# Fitting an antibody Fv to cytochrome c oxidase assembly factor 6

The surface covered by this antibody is built mostly from helices, with a short stretch of loop, and mixes small polar side chains with charged and hydrophobic ones. It belongs to cytochrome c oxidase assembly factor 6 from Lipomyces, and the sequence shown may be just one domain.

Target sequence: MAKLHSSEREDTQVVTRSEREKCWIARDKYFACLDKNRIMSVANQDSSMCANERSDVDSLCRQSWVDYFIQRRERNLQIDAMKRFRTQQAYDELEARESASREELRNKFVKR

Starting Fv: VH: EVQLQQSGPVLVKPGASVKISCKASGYDFTDNAMHWVRQSNGKSLEWIGRIHPFYDYASYKHNFKDKASLTVDKSSSTAYMELHSLTSEDSAVYYCARGNFDYWGQGTTLTVSS VL: QAVVTQESALTTSPGETVTLTCRSSTGAVTTSNFANWVQEKPDHLFTGLIAGTSNRLPGVPARFSGSLIGDKAALTITGAQTEDEAIYFCALAYRGLWVFGGGTKLTVL

The two are predicted to dock like this:
């Protein structure tokens, strides 16, 4: 009879290379599914997208690893979003300075 | 179209083992998990376990870990559940269901009687 | 050892909106429980309706919707029809292990 693993893997169990590789494949498929559906926060979504992929992760990965992977993905996405926001803010500030400079020159010509 | 065809009804004596089959068609069997569920006397459903053919990995509800063994045959697109050390309490209708519980087999009636 | 609880029976009329609920003994139902809803019609005819809280499965009529309401998962039938008379089961996942509720018998008069 083949050795069977429950979906709730204890953190103290020895994990083989093959088991880690299956966990990583399942994780990547789940995250790819989340990316396709533009899900940034697993906890704050209105629906549970990618249920099949998530079930595979829960079955193949240690519980603490699942929580860590999801938290790390969310943190990385938040960081990336913040970088884009700051970049956009910088461009908006440059455009506003150029517009104000044009307005200032216009006002000088009109007074004269 | 998705179909799950289960093997026919089984009548056995206590202590026996049986193997129930679930032949899948109309979808990619390898890329989809299969659940096994039972219903006793028209009451609530009991989830037994889940097997995913791609990973060749099965998960079980704790009270079924020593009762059920889930396997697959990828070449025939067939999932199997073997039930061990049967008692009259195992008499039920047993179902296979695809990973989203979207399509179900027709059920296999198991009767364990002295 | 989670227990999933549903109303044992509900009665509605054609055209009415009815909501079935699904409660977890371990706490509030969240999207991490991947609530599923399954319909059982006479002669053990089981069909999936909703997967992952609110995702309507292909071929399921638009009147069926899933959501979280308060601490529970919910199945709402907007404009119930006589053919919706059935038993409805919810299932909740707990770290990849599933538990079914006791089922709700919906009568449409």

All structures and outcomes described here are computed predictions, not experimental measurements. Numbering runs sequentially along each chain rather than following an antibody scheme. Binder residues are marked VH or VL, and unmarked residues belong to the target. Each mutant is compared with the template, the best design so far.

In the starting model, VH Arg50 forms a salt bridge with target Asp56, while VH Tyr55 rests against Ala26, Asp56 and Leu60. The first two VL loops gather around target Ser48.

## 1. VH Asn32→Asp

The predicted effect of VH Asn32→Asp, in CDR-H1, is negative. The asparagine has no steady partner on the target, and the aspartate only grazes Asn52. The substitution adds a charge with little change of shape, but these contacts do not explain the loss. The template is unchanged.

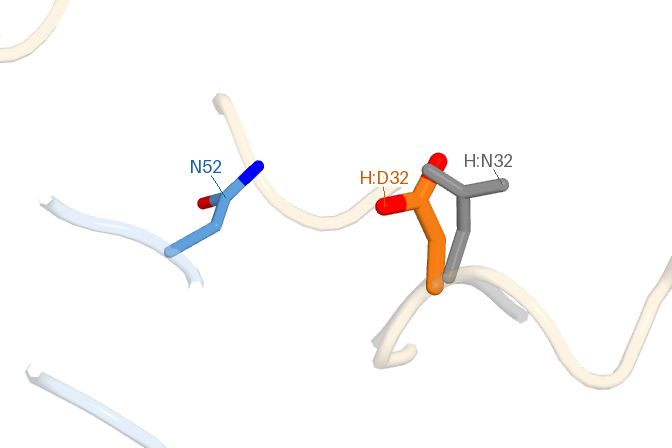
VH Asn32→Asp beside target Asn52, with the old side chain gray, the new one orange and the target blue. Each close-up shows one of several predicted models, with close polar atoms joined by dashes; some don't hold up in repeat predictions, and the text doesn't count them.

## 2. VL Gly52→Ile

VL Gly52→Ile, in CDR-L2, brings a large predicted loss and is discarded. The glycine makes a backbone-to-backbone hydrogen bond with target Ser48, whereas the mutant cannot be placed reliably on the target. Glycine lets two main chains approach closely, and a branched side chain probably obstructs that approach.

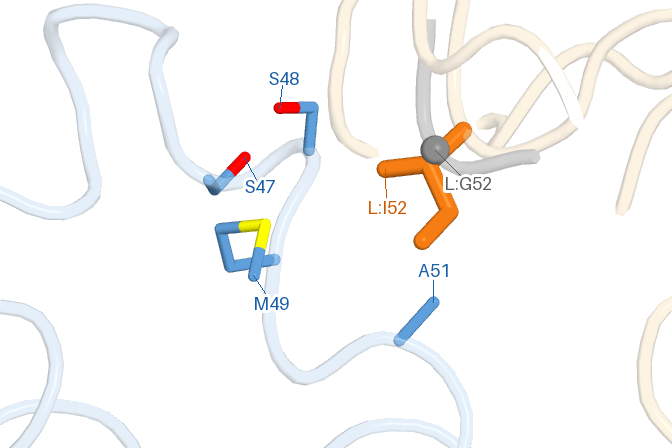
VL Gly52→Ile with target Ser47, Ser48, Met49 and Ala51.

## 3. VH Arg50→His, Tyr55→Lys and Ser59→His; VL Asn55→Ile

With these three CDR-H2 substitutions and one in CDR-L2, the modelled interface deteriorates sharply. In the template, which stays, VH Arg50 pairs with Asp56, VH Tyr55 covers a partly hydrophobic patch, VH Ser59 brushes the target, and VL Asn55 hydrogen-bonds to the Ser48 backbone. The mutant has no dependable binding geometry. Removing both a salt bridge and aromatic packing is a plausible cause, though no substitution can be singled out.

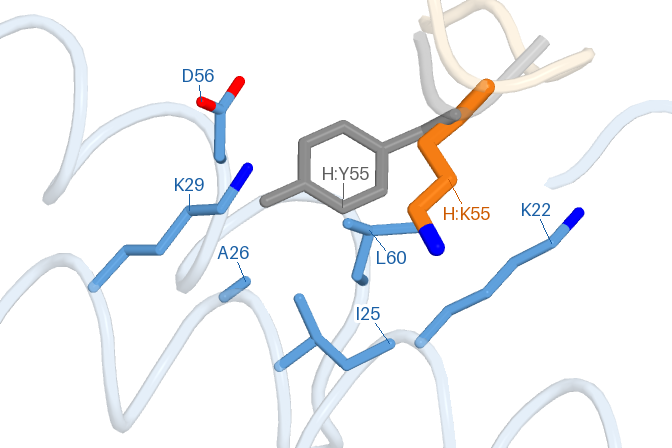
VH Tyr55→Lys overlaid on the template's pose, near target Lys22, Ala26, Asp56 and Leu60.

## 4. VH Phe54→Tyr; VL Phe34→Ile

Combining VH Phe54→Tyr in CDR-H2 with VL Phe34→Ile in CDR-L1 is expected to help, and this mutant becomes the template. Either ring at VH 54 only skims Ile25 and Lys29. The smaller VL Ile34 still lies against Ala51 and Arg54, but exchanges Ser48 for Ser55.

Nearby, VL Thr53 and VL Asn55 lose their hydrogen bonds to Ser48. VL Thr53 now meets Gln45, and VL Ser54 bonds to that residue's backbone. VH Arg50 also gains a hydrogen bond to target Ser59. The pattern suggests a small reseating of the Fv, but the credit belongs to the pair.

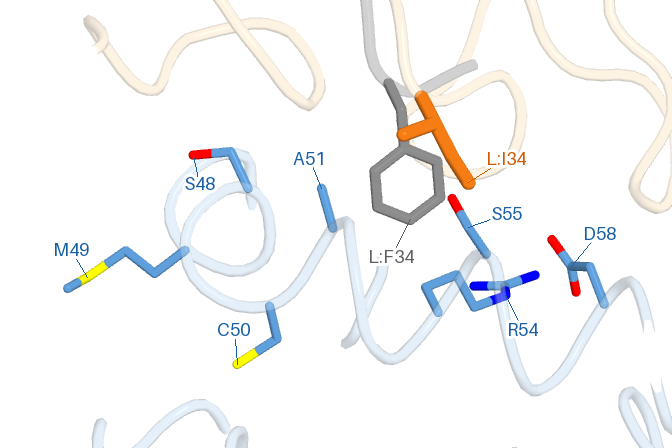
VL Phe34→Ile with target Ser48, Ala51, Arg54 and Ser55.

## 5. VH Tyr55→Glu; VL Leu97→Ile

This double mutant is far inferior by the score and is set aside. VH Tyr55 packs against Lys22, Ile25, Ala26, Asp56 and Leu60, while VL Leu97, in CDR-L3, has no stable contact. After substitution, no convincing complex emerges. Glutamate is the likelier cause, since it removes the ring and puts a negative charge near Asp56, but it is not tested alone.

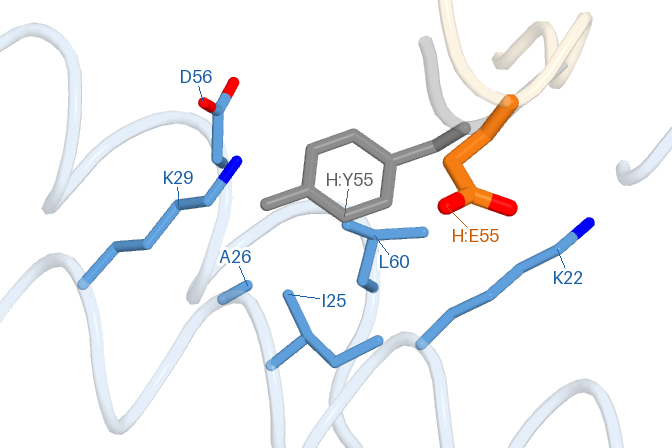
VH Tyr55→Glu overlaid on the template's pose, near target Lys22, Ile25, Asp56 and Leu60.

## 6. VH Asn32→His

The predicted effect of VH Asn32→His is about neutral, so the template stays. Asparagine and histidine both make only glancing contact with Asn52, which suggests room for a ring here but little for it to gain.

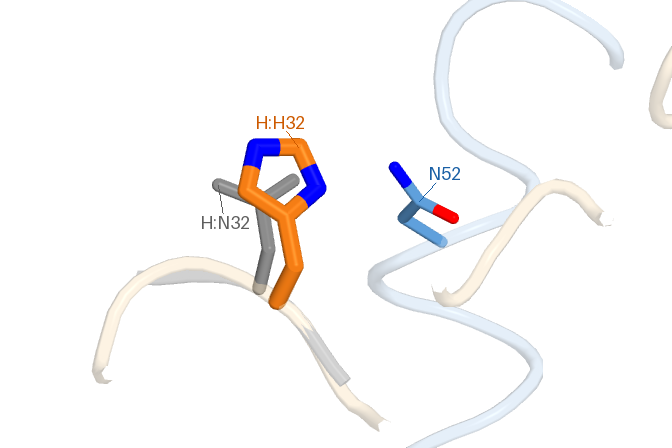
VH Asn32→His beside target Asn52.

## 7. VH Tyr57→Val

With VH Tyr57→Val, in CDR-H2, the modelled interface improves, and the substitution is carried forward. Tyrosine contacts target Leu4, Ser59 and Leu60 and hydrogen-bonds to the Ser59 backbone. Valine keeps Leu60 and picks up Lys22. Meanwhile, VH Arg50 trades packing against Ser55 for hydrogen bonds to its side chain and backbone, and VH Tyr55 loses contact with Asp56. A compact hydrophobic group may suit the leucine and the lysine's aliphatic stem while letting the loop settle differently.

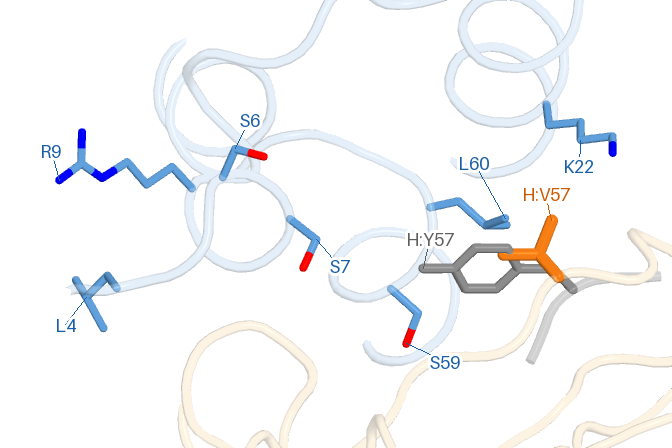
VH Tyr57→Val with target Leu4, Lys22, Ser59 and Leu60.

## 8. VH Tyr55→Phe; VL Arg95→Gly

Together, VH Tyr55→Phe and VL Arg95→Gly give no clear predicted gain or loss, and the template is retained. Phenylalanine preserves the tyrosine's packing and its main-chain hydrogen bond to Lys22, so the hydroxyl appears dispensable. In CDR-L3, glycine gives up the arginine's packing against Gln63 and only brushes that residue and Asp58. VH Arg50 loses its bond to the Ser55 side chain.

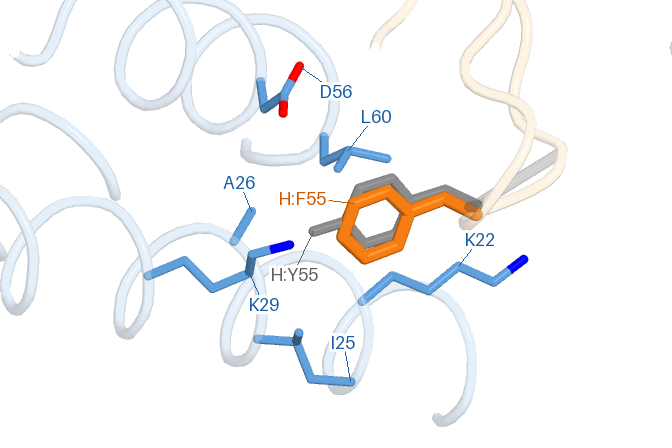
VH Tyr55→Phe with target Lys22, Ile25, Ala26 and Leu60.

## 9. VL Ser32→Arg

VL Ser32→Arg, in CDR-L1, is expected to hurt and is not kept. Serine scarcely reaches Arg54 and Asp58, whereas arginine forms a salt bridge with Asp67. However, VL Thr31 loses its hydrogen bond to the Val42 backbone and its contact with Gln45, and VL Ile34 no longer packs against Ala51. The new ion pair seems not to repay the disturbance to its own loop.

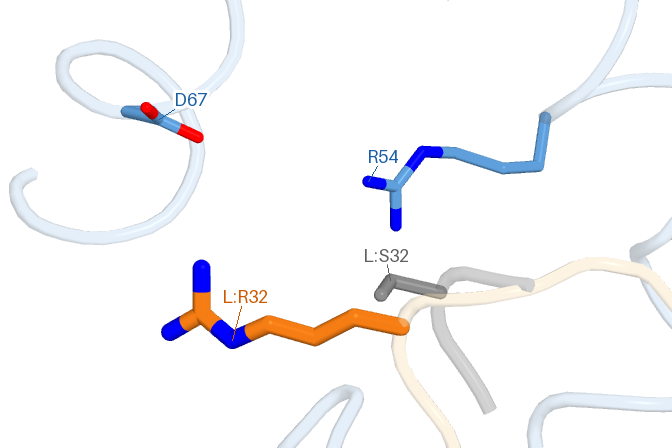
VL Ser32→Arg with target Arg54 and Asp67.

## 10. VH Asn32→Asp and Asn100→Leu; VL Ala93→Gly and Arg95→Gly

These four substitutions yield a predicted gain, and all enter the template. In CDR-H3, VH Leu100 keeps the asparagine's packing against Asn52 and extends it to Ala51. VH Asp32 hydrogen-bonds to Asn52, as the asparagine it replaces does by this stage. In CDR-L3, VL 93 has no steady target contact before or after, and VL Gly95 largely releases Gln63. The bond from VH Arg50 to the Ser55 side chain and the packing of VL Ile34 against Ala51 are lost.

Leucine against alanine's methyl group is an appealing explanation, but no mutant isolates it. VH Asn32→Asp is unfavorable alone in mutant 1, so its presence here does not show that it helps.

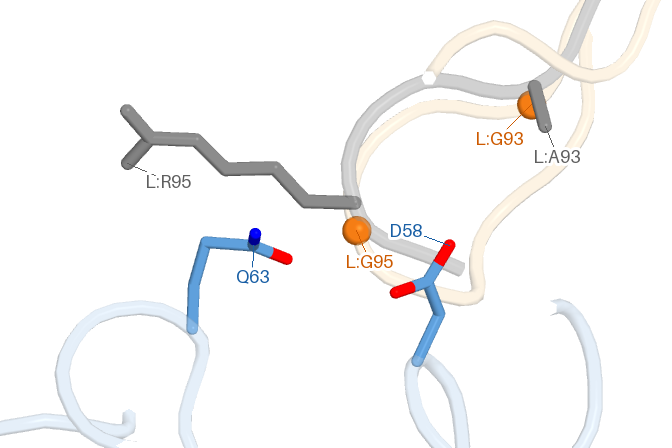
VL Arg95→Gly and VL Ala93→Gly with target Asp58 and Gln63.

## 11. VH Tyr55→Thr; VL Gly95→Tyr

The predicted effect of this pair is strongly negative, and the template stands. The mutant's position on the target is too uncertain to assign contacts. Threonine is probably too short to cover Lys22, Ile25, Ala26 and Leu60 as the VH ring does. Tyrosine at VL 95 might also crowd Asp58 and Gln63, which glycine only grazes.

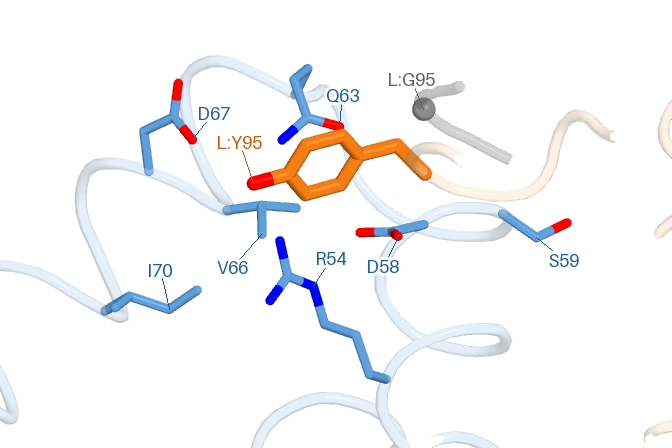
VL Gly95→Tyr overlaid on the template's pose, near target Asp58, Gln63 and Asp67.

## 12. VH Gly99→Asp; VL Ser32→Leu, Gly52→Leu and Ser54→Asn

This combination is expected to hurt severely and is dropped. In the template, VH Gly99 of CDR-H3, VL Ser32 and VL Gly52 touch the target only lightly, while VL Ser54 hydrogen-bonds to Ser48 and the Gln45 backbone. All four residues grow, and no reliable complex is predicted. Crowding at VL 52 would agree with mutant 2, although the others may contribute.

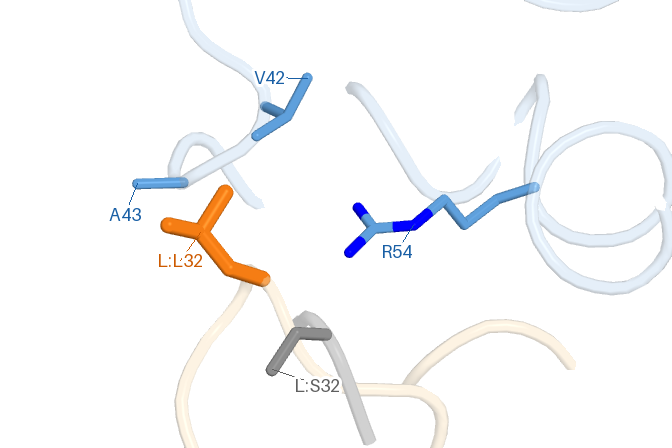
VL Ser32→Leu overlaid on the template's pose, near target Val42, Ala43 and Arg54.

## 13. VH His52→Lys; VL Ser54→Ile

A large predicted loss follows VH His52→Lys with VL Ser54→Ile, so neither is adopted. The CDR-H2 histidine hydrogen-bonds to Asp56, and the serine to Gln45 and Ser48, but the mutant finds no well-defined placement. Isoleucine has no hydroxyl to offer, and lysine, though complementary to aspartate in charge, may not match histidine's geometry. Their effects cannot be separated.

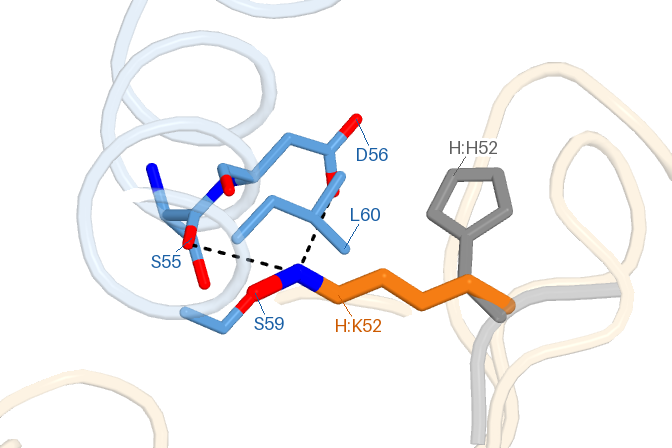
VH His52→Lys with target Ser55, Asp56, Ser59 and Leu60.

## 14. VH Asp31→Gly; VL Thr31→Arg, Gly52→Arg and Ser54→Met

The modelled interface deteriorates greatly with these four substitutions, leaving the template in place. VH Asp31, in CDR-H1, only skims Asn52, but VL Thr31 and VL Ser54 hold the target loop through hydrogen bonds to the Val42 and Gln45 backbones. The mutant gives no trustworthy arrangement to inspect. Three long VL side chains plausibly overfill a region that small ones fit closely.

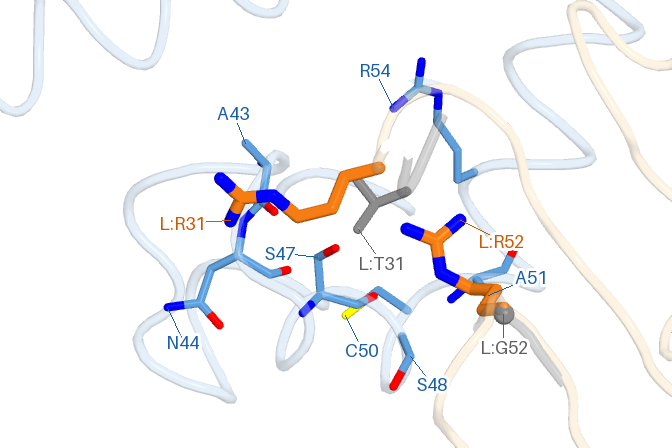
VL Thr31→Arg and VL Gly52→Arg overlaid on the template's pose, near target Ala43, Ser48, Ala51 and Arg54.

## 15. VH Val57→Trp and Gly99→Ser; VL Thr31→Ile and Gly52→Met

By the score, this mutant is far inferior to the template, which is kept. Its docking is unresolved, so any explanation rests on the old contacts. Tryptophan adds bulk where VH Val57 meets Lys22 and Leu60, and serine enlarges VH 99 beside Asn52. Isoleucine removes the VL Thr31 hydroxyl near Val42. Methionine replaces VL Gly52, which by analogy with mutant 2 could be damaging enough alone.

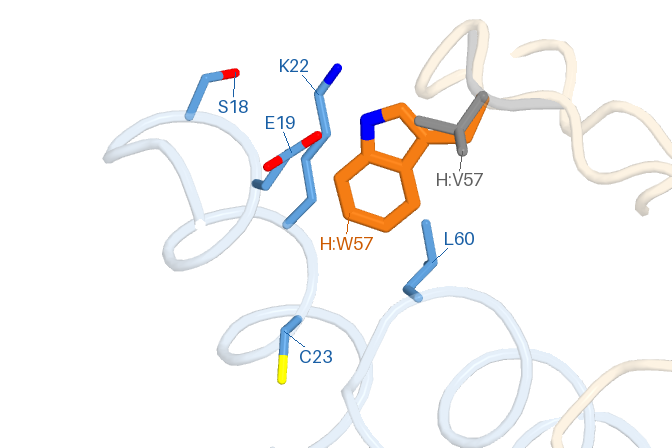
VH Val57→Trp overlaid on the template's pose, near target Glu19, Lys22 and Leu60.

## The final design and the target's preferences

Mutant 10 is the best design overall, far superior to the start by the score and with a confidently predicted interface. It carries Asn32→Asp, Phe54→Tyr, Tyr57→Val and Asn100→Leu in VH, and Phe34→Ile, Ala93→Gly and Arg95→Gly in VL.

Final Fv: VH: EVQLQQSGPVLVKPGASVKISCKASGYDFTDDAMHWVRQSNGKSLEWIGRIHPYYDVASYKHNFKDKASLTVDKSSSTAYMELHSLTSEDSAVYYCARGLFDYWGQGTTLTVSS VL: QAVVTQESALTTSPGETVTLTCRSSTGAVTTSNIANWVQEKPDHLFTGLIAGTSNRLPGVPARFSGSLIGDKAALTITGAQTEDEAIYFCALGYGGLWVFGGGTKLTVL

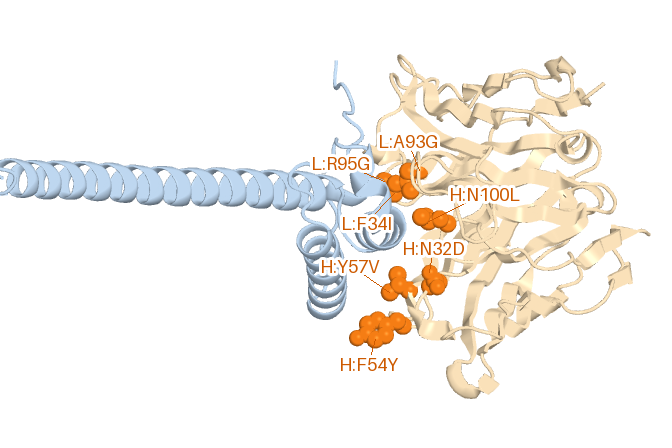
The final complex, with the target pale blue, the binder pale orange and side chains that differ from the start as orange spheres.

In VH, the predictions favor an aromatic ring at 55 over target Lys22, Ile25, Ala26 and Leu60, with a compact hydrophobic residue beside it at 57. That valine is the only substitution to give a predicted gain alone. VH Arg50 and VH His52 supply polar partners for Asp56, and VH Leu100 covers Ala51 and Asn52.

In VL, they favor glycine at 52 and small hydroxyl-bearing residues at 31 and 54, which bond to the backbone of the target loop. VL Ile34 fits against Arg54 and Ser55. Apart from the glycine, these preferences rest on modelled contacts and combined substitutions.

The predictions argue against bulk at VL 52 and against removing the ring at VH 55, since every mutant with either change suffers a large predicted loss. They also disfavor arginine at VL 32, whose new salt bridge comes with the loss of neighboring contacts.